Notebook: Changes to a Small Binder for a TonB C-Terminal Domain Protein

The target was a TonB C-terminal domain-containing protein from Mucilaginibacter agri; the sequence shown may be one domain of it.

Target sequence: MKTILTILFIAIATTTHAQQIYSTGTVQGVNHTYIVKTRDFPSNNPLVSIANTQNKTSGQRMKSNRLDYVDPVLLGVKINNTALNNIFKEEIEPSVLQRLAANPQNYVGLIINFKQDGSVLDVTFSTQQTSTITPRIFEKIEDRIKSEITATFNQDKIPGIGAPAYTTFNFITKSYIIYFYKLKQVQ

Starting binder, 67 residues: MSKLEELKNMKPFLLQIADRFDSGDEEFTIKIVLEDDDGEEEEYIIKVKSAEELEKILDELIEELKE

The two are predicted to dock like this:
Amino acid sequence: MKTILTILFIAIATTTHAQQIYSTGTVQGVNHTYIVKTRDFPSNNPLVSIANTQNKTSGQRMKSNRLDYVDPVLLGVKINNTALNNIFKEEIEPSVLQRLAANPQNYVGLIINFKQDGSVLDVTFSTQQTSTITPRIFEKIEDRIKSEITATFNQDKIPGIGAPAYTTFNFITKSYIIYFYKLKQVQ
Amino acid sequence: MSKLEELKNMKPFLLQIADRFDSGDEEFTIKIVLEDDDGEEEEYIIKVKSAEELEKILDELIEELKE
Repeated sequence: MKTILTILFIAIATTTHAQQIYSTGTVQGVNHTYIVKTRDFPSNNPLVSIANTQNKTSGQRMKSNRLDYVDPVLLGVKINNTALNNIFKEEIEPSVLQRLAANPQNYVGLIINFKQDGSVLDVTFSTQQTSTITPRIFEKIEDRIKSEITATFNQDKIPGIGAPAYTTFNFITKSYIIYFYKLKQVQ
Repeated sequence: MSKLEELKNMKPFLLQIADRFDSGDEEFTIKIVLEDDDGEEEEYIIKVKSAEELEKILDELIEELKE
């Protein structure tokens, strides 16, 4: 009897550990299709990127239209961080958020491309393959980011250009890390 | 998390970011802000030409933080 219980426990733990939700390919939201890509890492739970197939900047990079270098550090990208955190806090089911927050290492990475007017063009999510956040929830978060988040940029004119740095780029990219345990602590 | 733990934890995401900027011959800049449990922040501004070069620098930084 003791040996049988031990075997059952090992089998249950093995199957639970191996479960994954995201793999290379596509996943469906309610209104949009998302491309899932992996980067080769030796890892038990590698990161995947999740991006709307309709993203306008797919395959493009932030690039200056000037021949002389303009340092992206001069962009001074700012958003309402509380508003961004609240979108995640509100759209993720409380029980899911509580479980994700229990491990301080759990996060979602965001890569956001902004227009020069500060509006959001595209969002890319970076998450673990075994994330319990569904494509439907990522879609809701994306929709709210696009409607509720606006960036501002450093307005200082660059010597020799006579205009602020942000005016010289096709779009402005900024990355964010959302740690779930920090969302739980913000009231 | 300690700054060491945070850097190890975010390294895969930093490399995903670098893949988006990697042209093979144009330099790009990544700013990393590490925050420990006491709320103390440390900034690193890293200029590299590739994701491979960034990975090398991140691994060196991880080794330095162990000391």

No laboratory measurements were used: the structures and the effects on binding described here are all computational predictions.

1. Honestly, the N9W + F21M mutant looked like a wash in predicted binding, and the starting design remained the best design so far. Both positions sit on the binder's first helix. Asn9 had used its side chain to hydrogen-bond the backbone of the target's Gln105, and had also rested against Gln105 and Tyr107. Trp9 kept the contact with Gln105 and a backbone hydrogen bond to Tyr107, but lost the side-chain bond. Phe21 had covered the target's Met62 and Thr173, while Met21 only grazed Arg61. The contacts lost would suggest a weaker design, so they do not explain the even result.

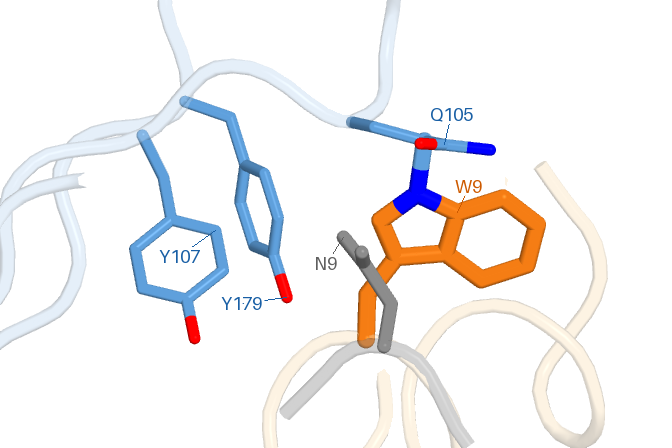
Close-up of the N9W change, with the old side chain in gray, the new one in orange and the target's Gln105, Tyr107 and Tyr179 in blue. Dashes in these pictures mark polar contacts in a single prediction; the text goes by what most predictions agree on, which may be fewer bonds.

2. With the binder edited by L15Y, the prediction was that it would bind the target just as strongly. The best design so far was therefore unchanged. Leu15, on the first helix, had lain against the target's Arg39. Tyr15 turned to Phe41 instead, while the backbone hydrogen bond from Asn9 to Tyr107 disappeared and Glu35 gained one to Lys182 through its own backbone. An aromatic side chain is a reasonable neighbor for Phe41, which may have made up for leaving Arg39.

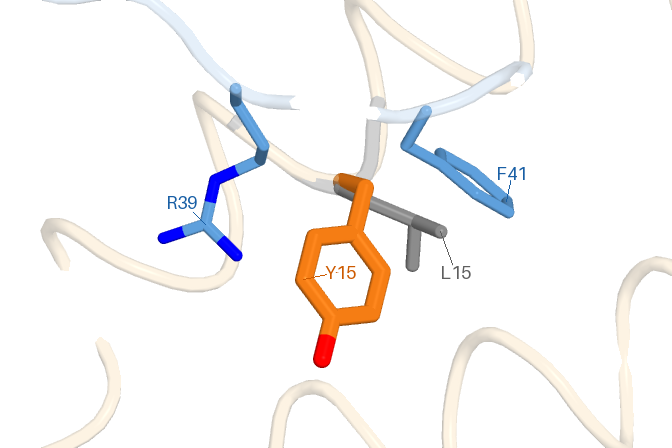
Close-up of the L15Y change, with the target's Arg39 and Phe41.

3. It was P12M + D19Y + A51N whose consequences for binding were predicted here: binding worsened, and by a large margin. The mutant was set aside. Pro12, on the first helix, had touched the target's Phe41 and Leu47; Met12 kept Phe41 but exchanged Leu47 for Ser43. Asp19, further along that helix, had formed a salt bridge with Arg39. Tyr19 still lay against Arg39, and added Phe41, but it has no negative charge to pair with the arginine. That loss probably hurt, though the three changes came together and none can be blamed alone. Residue 51, on the second helix, had little contact before and none that lasted after.

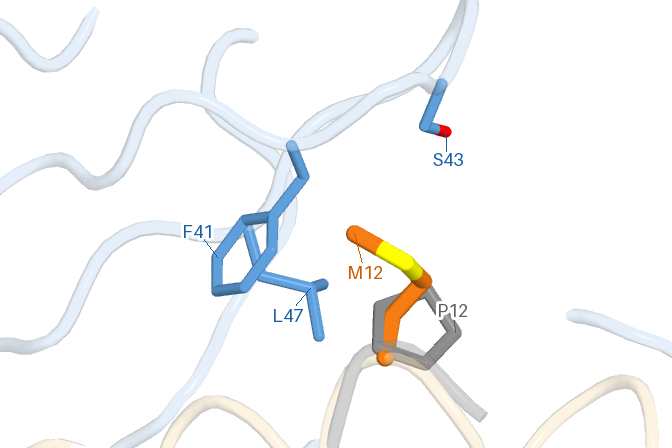
Close-up of the P12M change, with the target's Phe41, Ser43 and Leu47.

4. Honestly, the P12F + E35S mutant looked like a step backward in predicted binding, so the best design so far stayed in place. Phe12 held on to the target's Phe41 and picked up Pro42, but gave up Leu47. Glu35, on the binder's first strand, had formed a salt bridge with Lys182, and Ser35 made no lasting contact at all. Serine carries no charge to offer a lysine, which likely contributed to the loss. The two changes were not separated, so the share due to Phe12 is unknown.

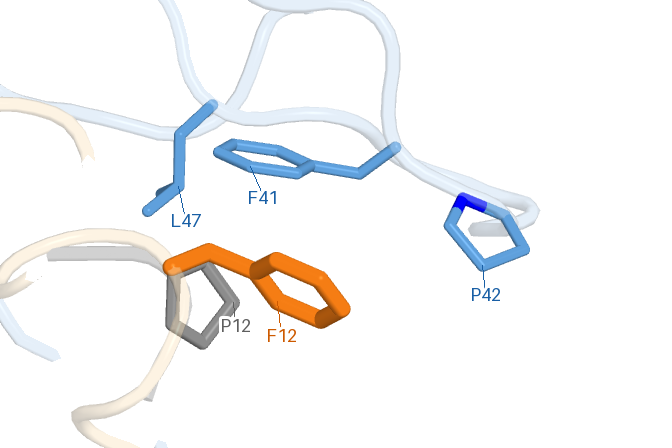
Close-up of the P12F change, with the target's Phe41, Pro42 and Leu47.

5. With the binder edited by E6S + F13Y + S23Q, the prediction was that it would bind the target far less strongly. The best design so far was kept. Phe13, on the first helix, had been surrounded by the target's Tyr107, Gly109, Leu110, Ile111, Ser126, Ser175 and Ile177. Glu6 and Ser23 had only brushed Tyr179 and Arg61. The model could not place the mutant reliably on the target, so its new contacts cannot be read. Tyrosine is aromatic like phenylalanine but adds a polar hydroxyl, which may have fitted poorly in such a largely hydrophobic setting.

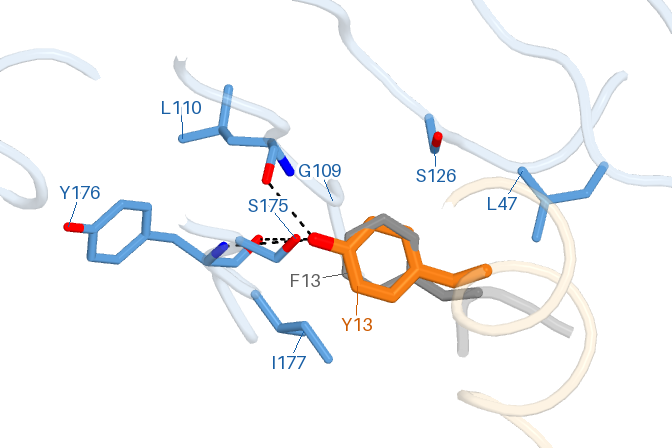
Close-up of the F13Y change, with the target's Leu47, Gly109, Leu110, Ser126, Ser175, Tyr176 and Ile177.

6. It was M1A + P12D + F13S whose consequences for binding were predicted here: binding worsened greatly. Nothing was carried forward. Met1, in the loop before the first helix, had touched the target's Gln105 and Tyr179; Pro12 had met Phe41 and Leu47; Phe13 had filled the broad site around Leu110 and Ile111. No trustworthy placement came out for the mutant. Each change removed hydrophobic surface, and Asp12 also put a charge where Pro12 had faced hydrophobic residues. That is a plausible reason for the loss, but the individual shares cannot be told apart.

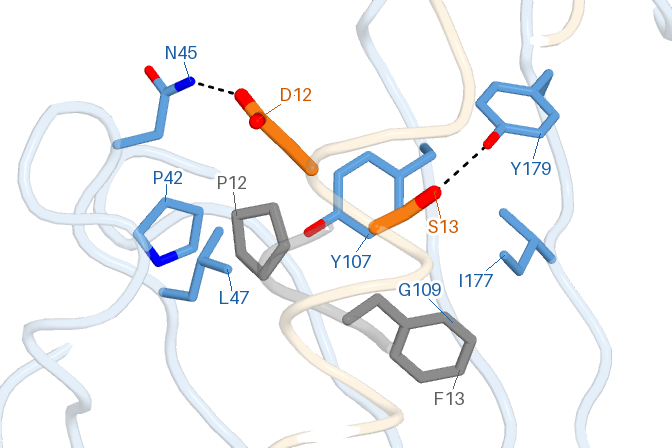
Close-up of the F13S and P12D changes, with the target's Pro42, Asn45, Leu47, Tyr107, Gly109, Ile177 and Tyr179.

7. Honestly, the F13K + F21V mutant looked like a large step backward in predicted binding, and the best design so far stood. Lys13 replaced the phenylalanine that had reached Tyr107, Leu110, Ile111 and Ile177 on the target. Val21 replaced the one that had covered Met62 and Thr173. Again the model gave no dependable arrangement of the two proteins. A charged lysine is a poor match for surroundings that had suited an aromatic ring, and this probably mattered, although the smaller Val21 may have added to the damage.

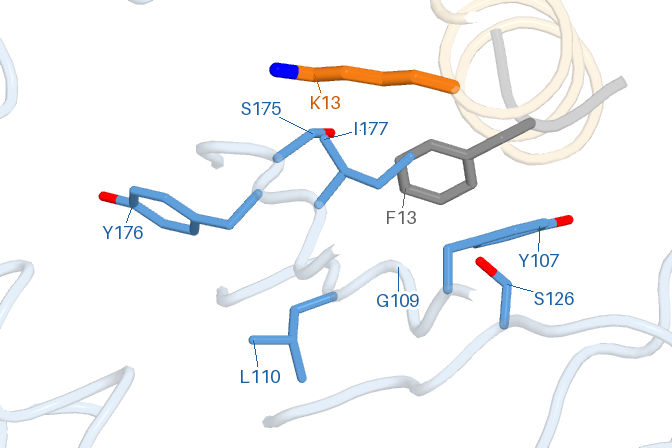
Close-up of the F13K change, with the target's Tyr107, Gly109, Leu110, Ser126, Ser175, Tyr176 and Ile177.

8. With the binder edited by R20K + A51V, the prediction was that it would bind the target just as strongly. The best design so far did not change. Arg20, on the first helix, had rested on the target's Ile111 and Thr124 and hydrogen-bonded Thr124. Lys20 kept both neighbors but not the hydrogen bond. Val51, on the second helix, had no lasting contact, and Ala51 had hardly had any. Lysine is also long and positively charged, which may be why it could stand in for arginine.

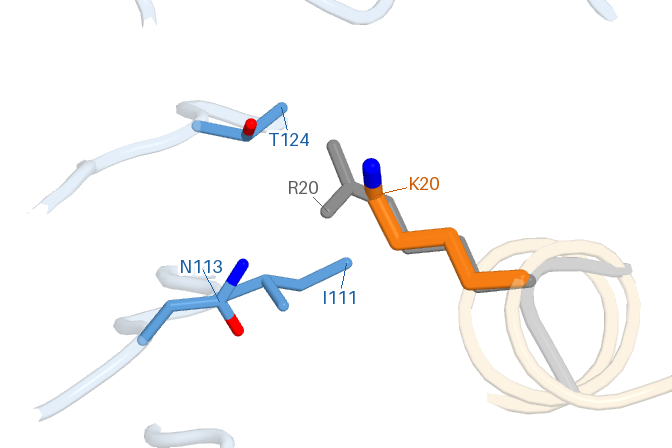
Close-up of the R20K change, with the target's Ile111, Asn113 and Thr124.

9. It was F13M + L15Q whose consequences for binding were predicted here: binding worsened by a wide margin. The mutant was dropped. Phe13 had been in contact with seven target residues, from Tyr107 to Ile177, and Leu15 had lain against Arg39. With both replaced, the complex had no reliable predicted arrangement. Methionine is hydrophobic but not aromatic, so losing the flat ring may have been costly. Gln15 came along with it, however, and its effect was not isolated.

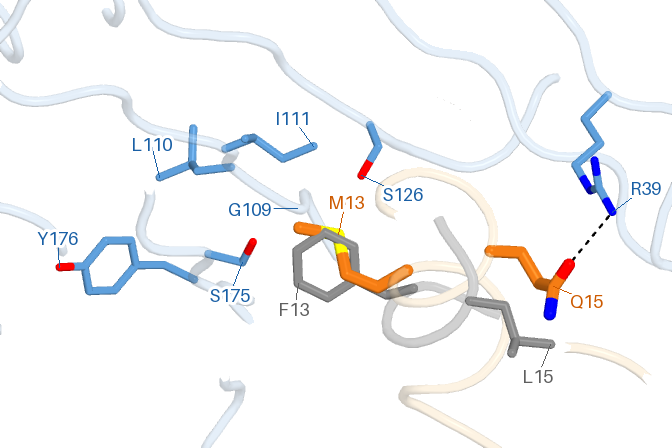
Close-up of the F13M and L15Q changes, with the target's Arg39, Gly109, Leu110, Ile111, Ser126, Ser175 and Tyr176.

10. Honestly, the S23Q mutant looked like a wash in predicted binding, so the best design so far was still the starting one. Ser23 sits in the loop after the first helix and had only skimmed the target's Arg61. Gln23 made no lasting contact. With so little at stake there, an even result is what the contacts would suggest. It also makes S23Q an unlikely main cause of the large loss in mutant 5, where it had accompanied E6S and F13Y.

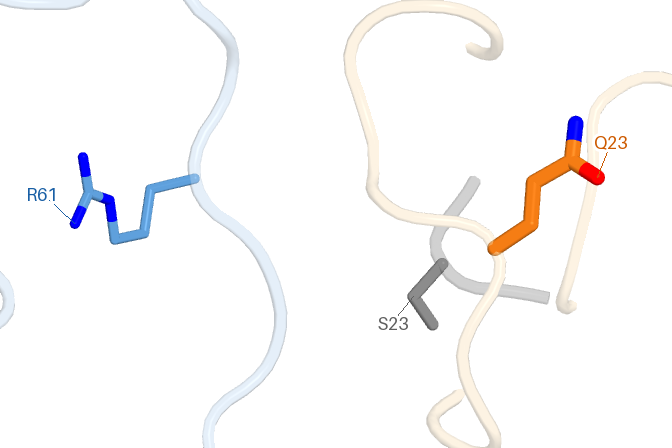
Close-up of the S23Q change, with the target's Arg61.

11. With the binder edited by M1T + Q16L + D19L, the prediction was that it would bind the target far less strongly. The best design so far was retained. Thr1 lost Met1's contacts with Gln105 and Tyr179. Leu16, on the first helix, stayed against Leu47 and added Arg39, but the hydrogen bond from Gln16 to Ser126 was gone. Leu19 made no lasting contact where Asp19 had held Arg39 in a salt bridge. An uncharged leucine cannot replace that pairing, which is one likely part of a loss shared among three changes.

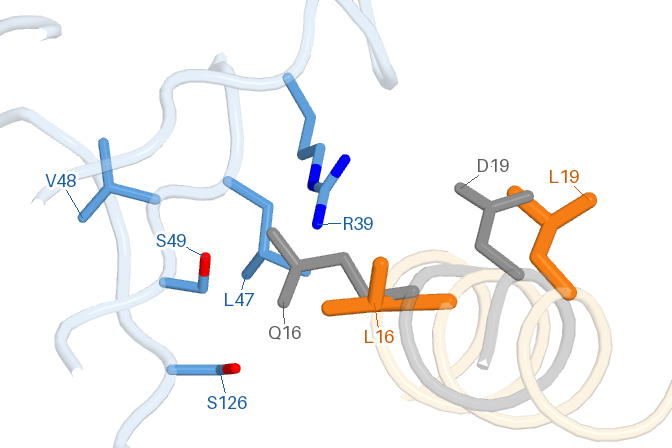
Close-up of the Q16L and D19L changes, with the target's Arg39, Leu47, Val48, Ser49 and Ser126.

12. It was N9F + Q16N + R20Y whose consequences for binding were predicted here: binding worsened severely. The mutant was not kept. Phe9 touched more of the target than Asn9 had, adding Gln128 and Tyr179 to Gln105 and Tyr107, but its side chain could not hydrogen-bond the Gln105 backbone. Asn16 kept Leu47 and lost the bond to Ser126; Tyr20 kept Ile111 and lost Thr124. The combined loss of polar contacts may have outweighed the added surface. Trp9 had also lost the Gln105 bond without a predicted penalty, so that loss alone is not a sufficient explanation.

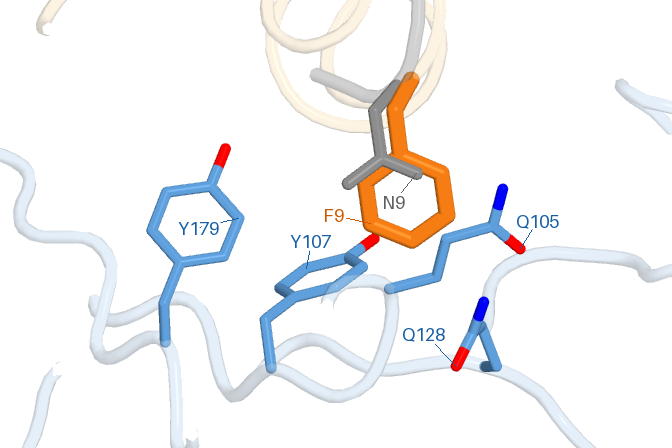
Close-up of the N9F change, with the target's Gln105, Tyr107, Gln128 and Tyr179.

13. Honestly, the K8E + T29S mutant looked like an improvement in predicted binding, and it became the best design so far. Residue 8, on the first helix, had no lasting contact with the target as either lysine or glutamate. Thr29, on the first strand, had leaned on Val73; Ser29 instead formed a hydrogen bond to Tyr69. Serine's small polar side chain suits that partner, which may have helped. Because K8E came with it, the gain cannot be assigned to T29S alone.

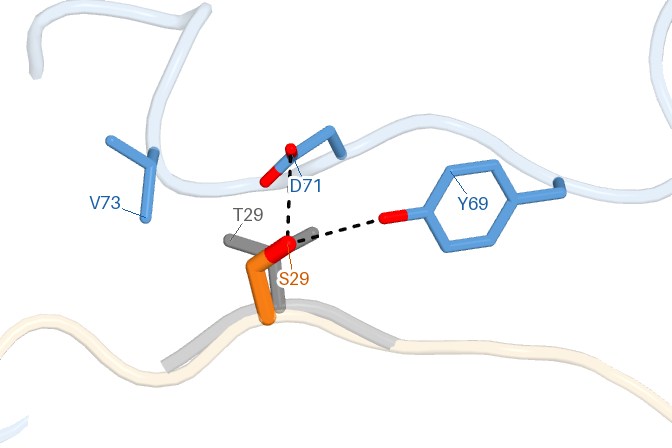
Close-up of the T29S change, with the target's Tyr69, Asp71 and Val73.

14. With the binder edited by E6M + Q16E + F21L, the prediction was that it would bind the target more strongly. This mutant became the best design so far. Glu6 had only skimmed Tyr179, whereas Met6 lay against it and added a backbone hydrogen bond. Glu16 kept Gln16's contacts with Leu47 and Ser126 and gained Ile111. Leu21 kept Thr173 but lost Met62. Hydrophobic methionine is a sensible partner for an aromatic tyrosine, which may account for part of the gain; the three changes were not tested apart.

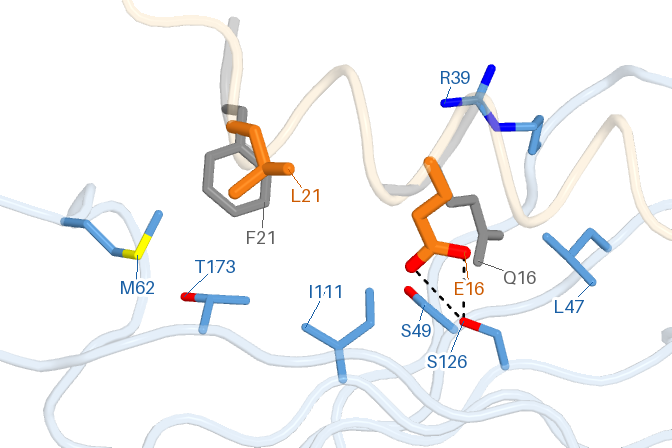
Close-up of the Q16E and F21L changes, with the target's Arg39, Leu47, Ser49, Met62, Ile111, Ser126 and Thr173.

15. It was N9Q + D19S + R20Y whose consequences for binding were predicted here: binding worsened, and heavily. The best design so far remained mutant 14. Gln9 still touched Gln105 and Tyr107, but lost the side-chain bond to the Gln105 backbone and the bond to Tyr179. Ser19 merely grazed Gln60 and Arg61, and the salt bridge from Asp19 to Arg39 was gone. Tyr20 gave up Thr124 for Phe171 and Thr173. Serine has no charge for Arg39, a probable contributor, though not one that can be separated from the others.

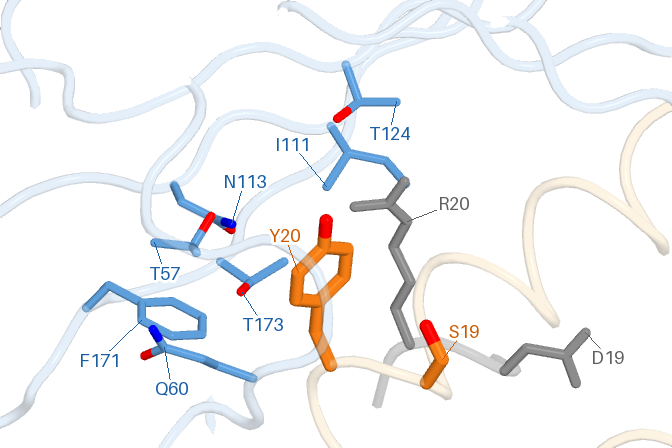
Close-up of the R20Y and D19S changes, with the target's Thr57, Gln60, Ile111, Asn113, Thr124, Phe171 and Thr173.

16. Honestly, the I17V mutant looked like an improvement in predicted binding, and it took over as the best design so far. Residue 17 lies on the first helix, and Val17 touched the same two target residues as Ile17 had, Ile111 and Ser175. Elsewhere, Met6 lost its backbone hydrogen bond to Tyr179. As the only change, I17V can be credited with the predicted gain, but the contacts do not explain it. They show only that a slightly smaller hydrophobic side chain still served there.

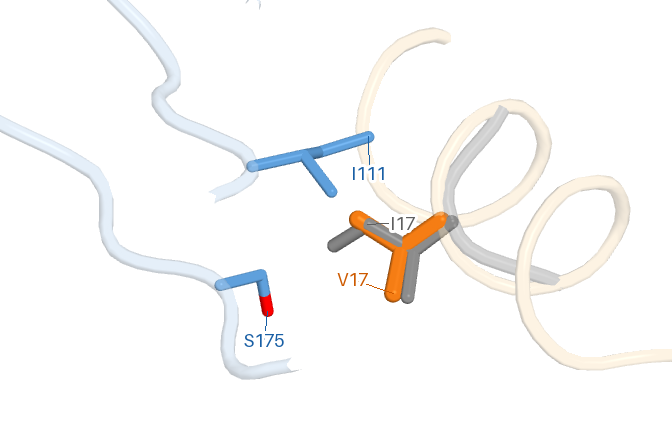
Close-up of the I17V change, with the target's Ile111 and Ser175.

17. With the binder edited by L15Y + R20Y, the prediction was that it would bind the target less strongly. The best design so far was left as it was. Tyr15 moved onto Phe41, where Leu15 had only skimmed Arg39. Tyr20 kept Ile111 and the backbone hydrogen bond to Arg61, but lost Arg20's bond to Thr124. L15Y alone had been neutral in the starting design, so suspicion falls on R20Y, without proof in this changed background. Tyrosine lacks the positive charge that arginine and lysine share, which may matter here.

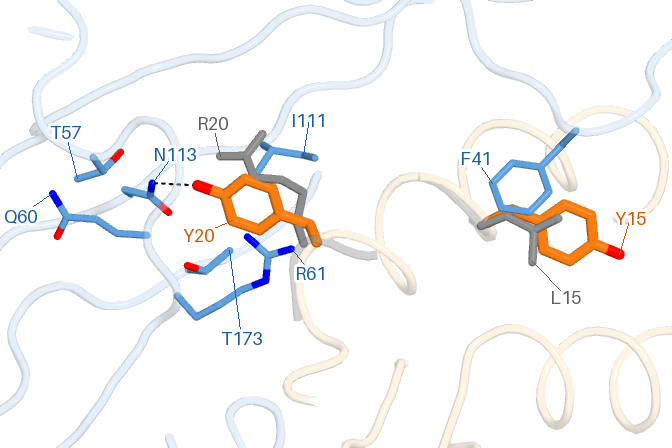
Close-up of the R20Y and L15Y changes, with the target's Phe41, Thr57, Gln60, Arg61, Ile111, Asn113 and Thr173.

18. It was M1N + E16I + L21S whose consequences for binding were predicted here: binding worsened by a large amount. The mutant was not carried forward. Asn1 kept none of Met1's contacts with Pro104, Gln105 and Tyr179. Ile16 settled against Arg39, Phe41 and Leu47, so it had firmer contacts than Glu16, yet that did not rescue the design. Ser21 only skimmed Arg61 where Leu21 had covered Pro72 and Thr173. Losing hydrophobic surface at positions 1 and 21 is a likely reason, with the shares unresolved.

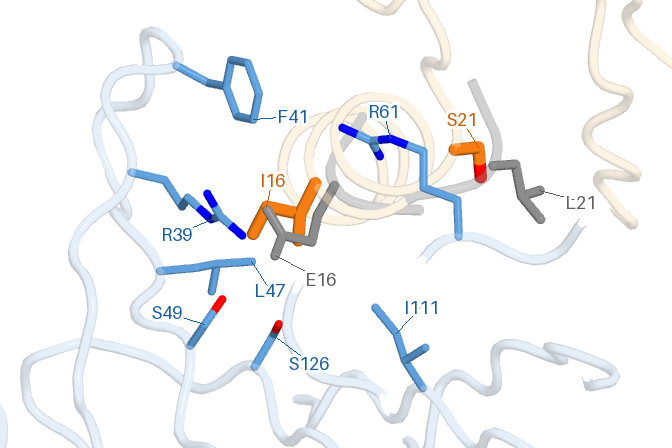
Close-up of the E16I and L21S changes, with the target's Arg39, Phe41, Leu47, Ser49, Arg61, Ile111 and Ser126.

The overall best was mutant 16, which carried K8E, T29S, E6M, Q16E, F21L and I17V. It was predicted to bind far more strongly than the starting design.

Final binder sequence: MSKLEMLENMKPFLLEVADRLDSGDEEFSIKIVLEDDDGEEEEYIIKVKSAEELEKILDELIEELKE

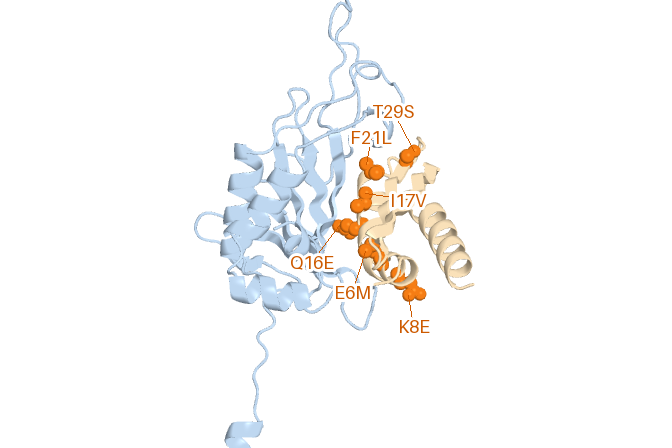
The whole final complex, with the target in pale blue, the binder in pale orange and the side chains that differ from the start as orange spheres.

What this target wants from a binder, as far as the predictions go, is a first helix with a hydrophobic face and a few well-placed polar groups. Position 13 is the center. The predictions favor keeping phenylalanine there, among Tyr107, Leu110, Ile111 and Ile177; tyrosine, serine, lysine and methionine all appeared in mutants with large predicted losses, though never alone.

Around it, position 17 favors a compact hydrophobic residue, with valine ahead of isoleucine. Position 21 also favors a hydrophobic one: leucine was part of a gain and methionine of an even result, while valine and serine came with large losses. Methionine looks useful at position 6 beside Tyr179, and at position 1, where alanine, threonine and asparagine all accompanied large losses. Proline is the safer choice at position 12.

Among the polar positions, aspartate at 19 pairs with Arg39, and every uncharged replacement came in a heavily weakened mutant. Glutamate at 35 pairs with Lys182. Position 20 favors a long, positively charged side chain, and tyrosine is best avoided. Asparagine at 9 bonds the Gln105 backbone; tryptophan was tolerated, but phenylalanine and glutamine came with large losses. Glutamate at 16 and serine at 29 belonged to improved designs, though neither was tested alone.

Positions 8 and 23 have little contact and look like freer places for change. The main things to avoid are polar or charged groups at position 13, loss of charge at position 19, and judging a change by added contacts alone, since some mutants gained surface and were still predicted to bind worse.